User: What chemical problem does a binder face on this variant SH3 domain protein from Sebaldella?

Reply: The site mixes hydrophobic strand residues with asparagine-rich loops and acidic side chains. A binder has to cover the greasy parts while satisfying the polar groups beside them.

User: Here is the target: MKVKVNKKHVSEGNFPLFKAGSTILLKDECNEFFAWYSCEIEGYSTYIHEDYFENGKLTADYNPTELDAESGDILEVLLIKNNWLYCRTQNESYGWIPGDNVKTI

And the starting 89-residue minibinder: NLVEKHIKELKKVFPGHEFEVSITDSFVALKVLKDGEAVGGASILYSKDPSKGSLVSASPKTKDPKKKAKLKKEMIDFVNKVVEDLYKQ

This is the structural model for those sequences.
Amino acid sequence: MKVKVNKKHVSEGNFPLFKAGSTILLKDECNEFFAWYSCEIEGYSTYIHEDYFENGKLTADYNPTELDAESGDILEVLLIKNNWLYCRTQNESYGWIPGDNVKTI
Amino acid sequence: NLVEKHIKELKKVFPGHEFEVSITDSFVALKVLKDGEAVGGASILYSKDPSKGSLVSASPKTKDPKKKAKLKKEMIDFVNKVVEDLYKQ
Repeated sequence: MKVKVNKKHVSEGNFPLFKAGSTILLKDECNEFFAWYSCEIEGYSTYIHEDYFENGKLTADYNPTELDAESGDILEVLLIKNNWLYCRTQNESYGWIPGDNVKTI
Repeated sequence: NLVEKHIKELKKVFPGHEFEVSITDSFVALKVLKDGEAVGGASILYSKDPSKGSLVSASPKTKDPKKKAKLKKEMIDFVNKVVEDLYKQ
């Protein structure tokens, strides 16, 4: 499914692809984004959805990187986790953007 | 109005809960609250063209697998019904 960005999004960081089995230090559930948690993975402070961990470990490879996206950018949506979309850009970059920031085309 | 009848049905599943719904041209989000705390959520990314389908996600706060599956279905049904009503406008 393709979307166009209609509200700019600024990334809060760049993160590596974390591998399944990595230990996470879970912190607080995000009040604004249900089922998303603040956490620490390999010394990085980031966020994770409940579907990516169990018993303090990643259950799948996980990229917490958020997209830097400008209004008018075209993205391919790969999956949805509640209020966030994991997308691929036309330049083959990958990352998360809020669903409220895009419009389907 | 558009969501009120569907909220009434959700109240039967989530008695004593509060609900927040946001709607854009492409996205519907539900938040379920108990005493001001979020205890569930669902979202749907939808196209104005119904033939292009939708992407849906729901996360009820429960550890019981049977209860989780039931509540997930109810929350997914809610966001789908809202989108169905949007198509009728």

How do they meet?

Reply: The structures and binding outcomes here are all predicted, and none is measured. Binder Leu45 rests against target Met1, Val3, Val77, Leu85 and Thr104, with binder Leu55 nearby on target Val77 and Ile80. Binder Ser26 and Tyr46 hydrogen-bond to target Thr104, and binder Ser43, Ser57 and Ser59 to target Asn82. Each mutant is compared with the parent, the best design so far.

User: What does Glu37→Lys do in the binder's third strand?

Reply: It scores level with the parent, which stays. Neither side chain keeps in touch with the target, so the reversed charge has no obvious partner.

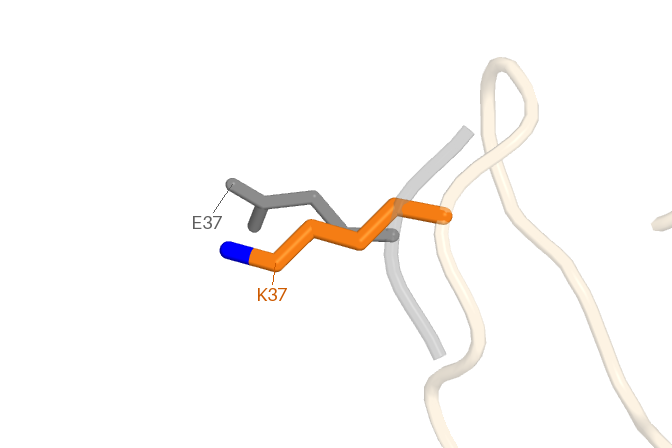
Glu37→Lys, with the old side chain gray and the new one orange; target residues, blue in close-ups, are too distant to appear. Dashes in these pictures mark polar contacts in a single prediction; the text goes by what most predictions agree on, which may be fewer bonds.

User: And Phe27→Ala in the second strand, with Ser57→Asp and Ser59→Glu in the fourth?

Reply: This mutant scores far below the parent and is dropped. Ala27 loses the ring's packing against target Asn83 and Gly99. Both replaced serines give up hydrogen bonds to target Asn82, as does binder Ser43. Although Glu59 bonds to target His49, both new carboxylates lie near target Asp51, and Glu59 also approaches target Glu50. Repulsion and lost hydrogen bonds are plausible causes, but the substitutions cannot be judged separately.

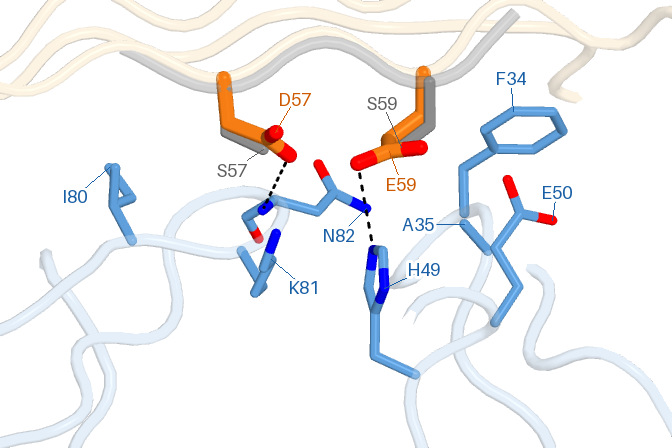
Ser57→Asp and Ser59→Glu beside target His49, Glu50, Ile80 and Asn82.

User: What about Ala42→Leu, Lys52→Met and Lys68→Met?

Reply: The predicted effect is negative, so the parent is kept. Leu42, in the third strand, only grazes target Asn82, as alanine does. In a loop, Met52 loses lysine's hydrogen bond to the backbone of target Ile105, and in the second helix Met68 loses the salt bridge to target Glu50. Methionine can supply neither interaction, though no single loss is shown to be responsible.

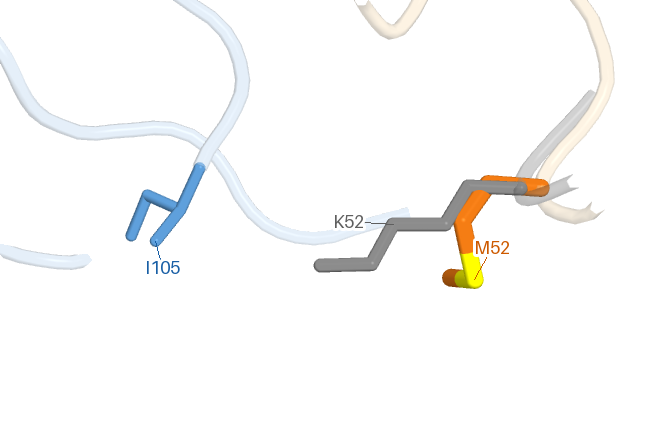
Lys52→Met near target Ile105.

User: How do the strand substitutions Phe27→His, Leu45→Thr and Val56→Leu fare?

Reply: Together they score far below the parent and are discarded. His27 trades packing for a hydrogen bond to target Asn83, while position 56 still just brushes target Ile80. Short, polar Thr45 retains only target Met1 from leucine's hydrophobic patch, and binder Ser26 loses its bonds to target Thr104. Uncovering that patch is a likely contributor.

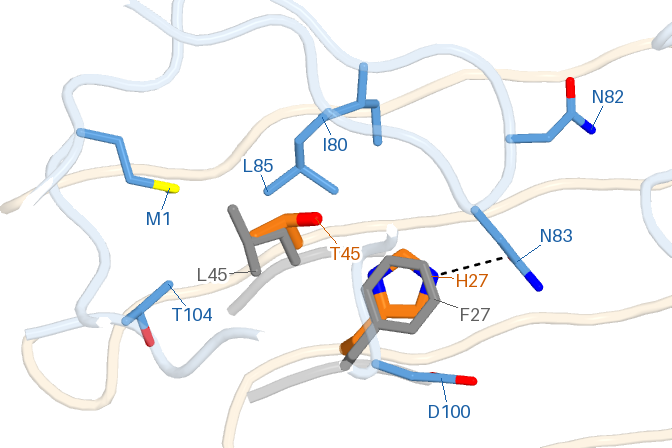
Leu45→Thr and Phe27→His among target Met1, Asn83, Leu85 and Thr104.

User: What happens with Leu2→Phe?

Reply: The predicted effect is neutral, and the parent stands. This position in the first helix has no lasting target contact with either side chain.

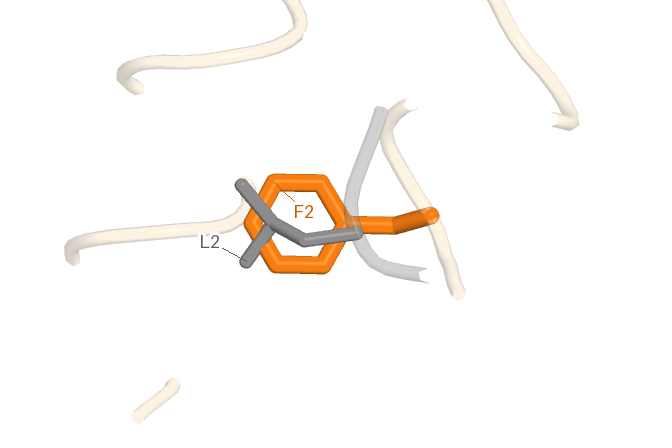
Leu2→Phe, with the old binder overlaid on the new pose and no target residue in range.

User: And Gly40→Trp, Ser54→Leu and Leu55→Tyr, in the third and fourth strands?

Reply: The mutant scores below the parent and is set aside. Trp40 and Leu54 skim target Phe34 and Met1 respectively, like the residues they replace. Tyr55 extends leucine's packing to target Met1, Leu78 and Leu79 and bonds to the backbone of target Val77. Elsewhere some contacts form, while binder Ser43 and Lys68 lose links to target Asn83 and Glu50. The contacts leave the decline unexplained, and a wider footprint evidently guarantees nothing.

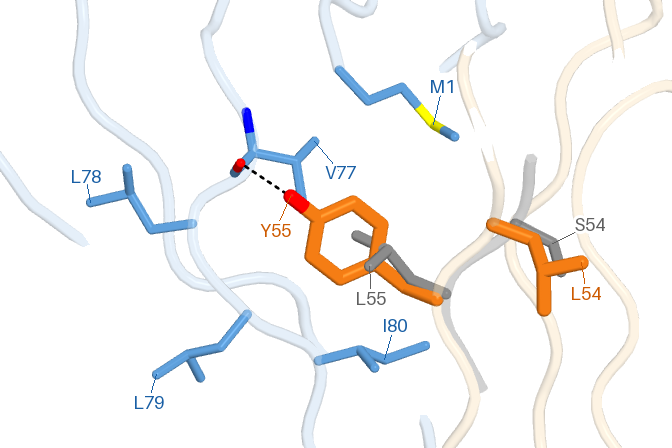
Leu55→Tyr and Ser54→Leu against target Met1, Val77, Leu78, Leu79 and Ile80.

User: What does Phe27→Asn do by itself?

Reply: It scores about even with the parent, which remains. Packing on target Asn83 and Gly99 gives way to a hydrogen bond with Asn83, and binder Ser43 and Ser57 rearrange their bonds nearby. The ring seems dispensable when an amide can pair with this polar loop.

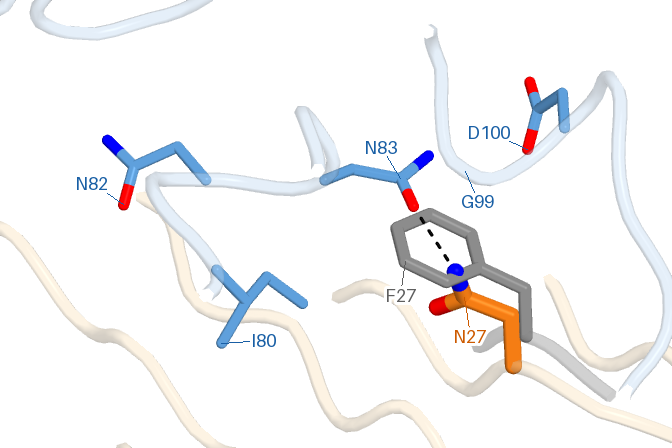
Phe27→Asn near target Asn82, Asn83 and Gly99.

User: What about Ala29→Lys, on the same strand?

Reply: The predicted effect is positive, and this mutant becomes the parent. Alanine hardly reaches target Asn83, whereas lysine lies along it and forms a salt bridge with target Asp100. That pairing probably explains the gain, even though binder Phe27 slips off Asn83.

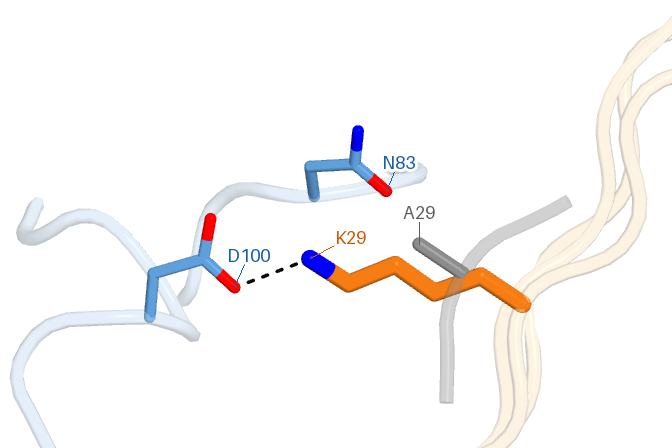
Ala29→Lys with target Asn83 and Asp100.

User: And Lys29→Ala together with Pro60→Leu and Asn80→Lys?

Reply: They score on a par with the parent, so Lys29 stays. Ala29 forfeits the bridge to target Asp100. Leu60, in the fourth strand, lightly touches target Phe34 as well as the Glu50 that proline grazes. Binder position 80, in the second helix, stays clear of the target. Something may offset the lost bridge, but the contacts do not identify it.

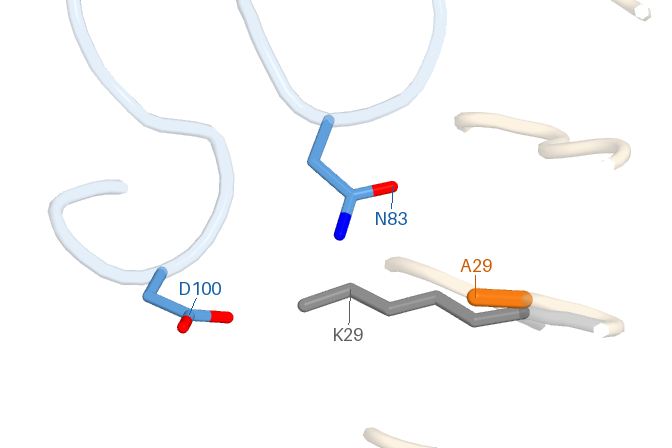
Lys29→Ala with target Asn83 and Asp100.

User: How about Leu45→Tyr, Lys52→Arg and Leu55→Ser?

Reply: The predicted effect is negligible, and none is carried forward. Tyr45 leaves target Met1 and Val77 but keeps Leu85 and Thr104 and adds Ile80 and Gly99. Ser55 retains only target Ile80, and Arg52 packs against target Ile105 in place of a hydrogen bond. The large ring may preserve enough coverage to make up for the smaller neighbour.

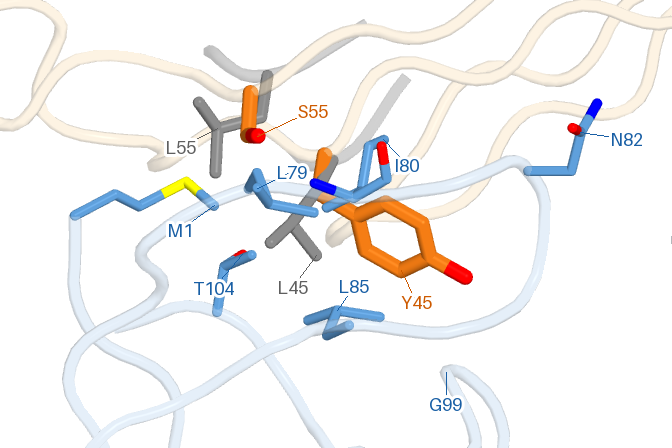
Leu45→Tyr and Leu55→Ser among target Met1, Ile80, Leu85, Gly99 and Thr104.

User: What comes of Pro60→Leu with Thr62→Gln and Met75→Gln?

Reply: This mutant scores above the parent and replaces it. Leu60 again only brushes target Phe34 and Glu50, and positions 62, in a loop, and 75, in the second helix, have no stable target contact before or after. Binder Leu45 picks up target Ile80, while binder Gly41 and Lys68 lose their links to target Asn82 and Glu50. The contacts offer little explanation, so the benefit may arise within the binder's fold.

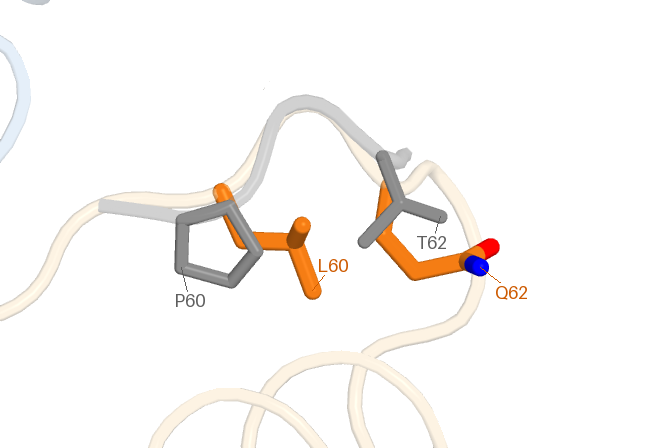
Pro60→Leu and Thr62→Gln, with no target residue close enough to show.

User: And Lys72→Glu in the second helix?

Reply: It scores much the same as the parent and is not adopted. Lysine grazes target Asp51, while glutamate sits near the like charge of target Glu50. Binder Ser59 and Lys68 regain bonds to Glu50, perhaps balancing the repulsion.

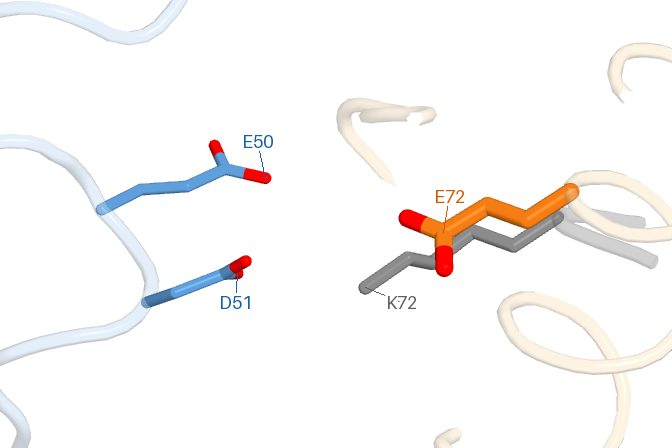
Lys72→Glu near target Glu50 and Asp51.

User: What about Lys29→Ala, Glu37→Lys and Tyr87→Arg?

Reply: The predicted effect is positive, and all three enter the parent. Ala29 gives up the bridge to target Asp100, but binder Thr24 now packs there, and binder Phe27 regains target Ile80 and Asn83. Binder Lys52 loses its bond to target Ile105. Neither position 37 nor position 87, in the second helix, holds a target contact before or after. Added positive charge might suit the acidic target, but no substitution can take sole credit.

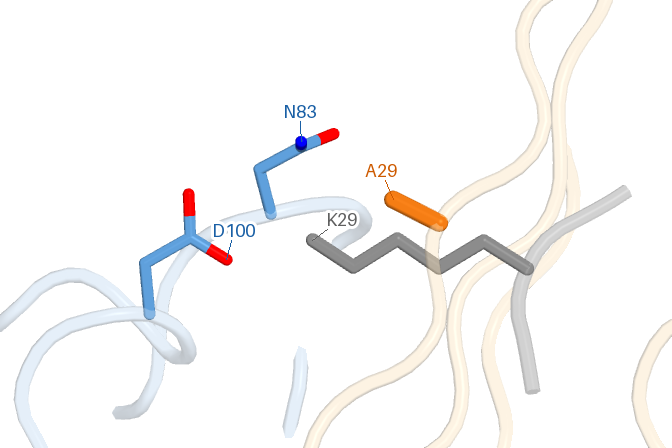
Lys29→Ala beside target Asn83 and Asp100.

User: How do Asp25→Tyr, Ala38→Glu and Ser47→Gln compare?

Reply: They score level with the parent, which is retained. In a loop, Tyr25 gives up a hydrogen bond to target Asn6 and spreads over target Asn6 and Asp100 through Lys103. Gln47, in another loop, gains packing on target Met1 and Thr104, and strand residue Glu38 keeps alanine's contact with target Phe34. Binder Phe27 and Leu45 lose target Ile80 and Val3 respectively, possibly cancelling the gains.

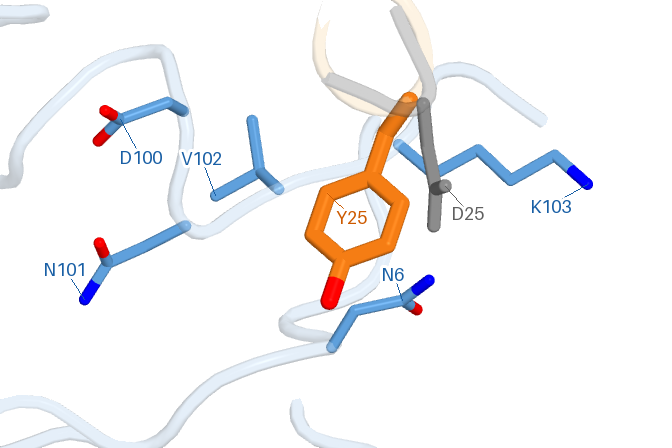
Asp25→Tyr with target Asn6, Asp100, Asn101, Val102 and Lys103.

User: And the strand substitutions Thr24→Glu, Gly41→Ile and Val56→Ile?

Reply: The predicted effect is neutral, leaving the parent in place. Glu24 packs against target Asp100 as threonine does, and position 56 remains marginal to target Ile80. Ile41 turns glycine's glancing contact with target Phe34 and Asn82 into packing, so there appears to be room here, without net benefit.

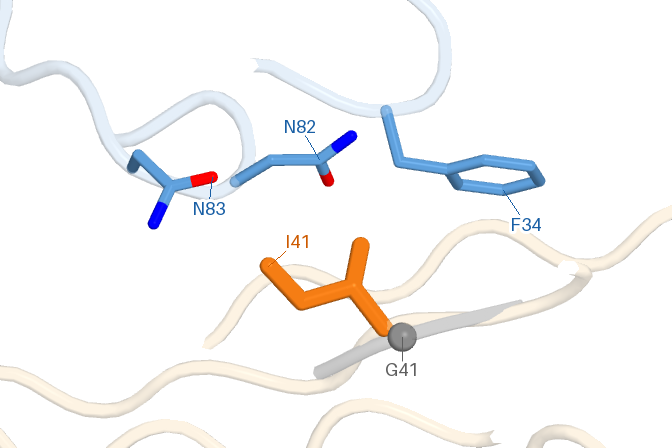
Gly41→Ile beside target Phe34, Asn82 and Asn83.

User: What does Ser57→Met do?

Reply: It scores about the same as the parent and is not kept. Methionine loses the hydrogen bond to the backbone of target Asn82 but packs against target Ile80, Lys81 and Asn82. That bond alone therefore looks replaceable, which makes charge a stronger suspect for Asp57.

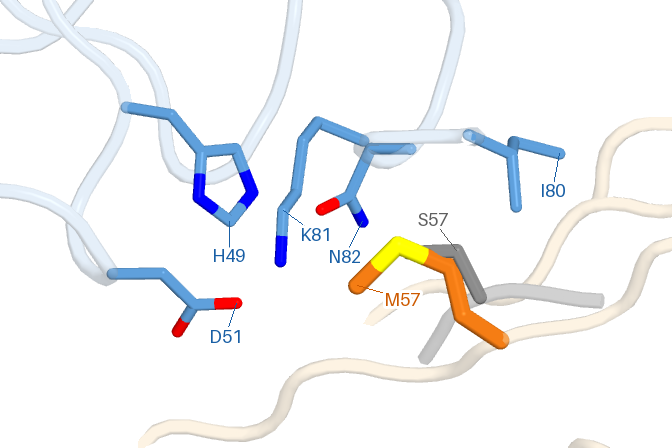
Ser57→Met among target Asp51, Ile80, Lys81 and Asn82.

User: Which design is best overall?

Reply: The one carrying Glu37→Lys, Pro60→Leu, Thr62→Gln, Met75→Gln and Tyr87→Arg, with position 29 back at alanine. It scores far above the start and has a confidently predicted interface, although none of these substitutions makes a firm target contact.

Its sequence is: NLVEKHIKELKKVFPGHEFEVSITDSFVALKVLKDGKAVGGASILYSKDPSKGSLVSASLKQKDPKKKAKLKKEQIDFVNKVVEDLRKQ

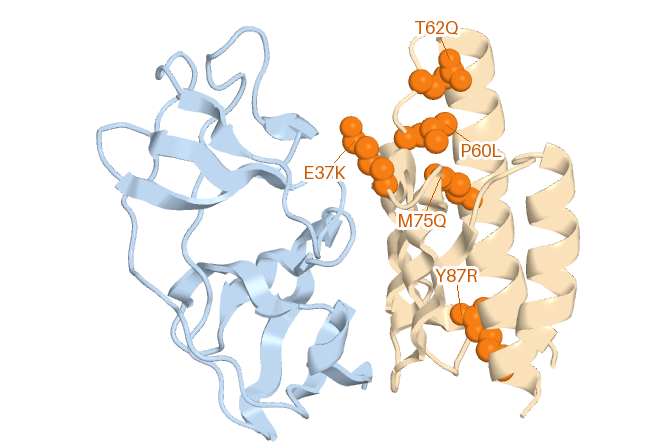
The final complex, with the target pale blue, the binder pale orange and side chains that differ from the start as orange spheres.

User: So what does this target want from a binder?

Reply: The predictions favor a sizeable hydrophobic side chain at binder position 45, covering the patch around target Leu85 and Thr104, supported by Leu55 on target Val77 and Ile80. They favor keeping the hydrogen bonds from binder Ser26 and Tyr46 to target Thr104, and uncharged residues at binder positions 43, 57 and 59 around target Asn82, where serine suits all three and methionine is tolerated at 57. Binder position 27 accepts a ring or an amide, and Lys29 can help by pairing with target Asp100 but is optional.

On the evidence of combined substitutions, they disfavor a small polar residue at 45, acids at 57 and 59 facing target Glu50 and Asp51, methionines replacing both Lys52 and Lys68, and added bulk at 40, 54 and 55 together.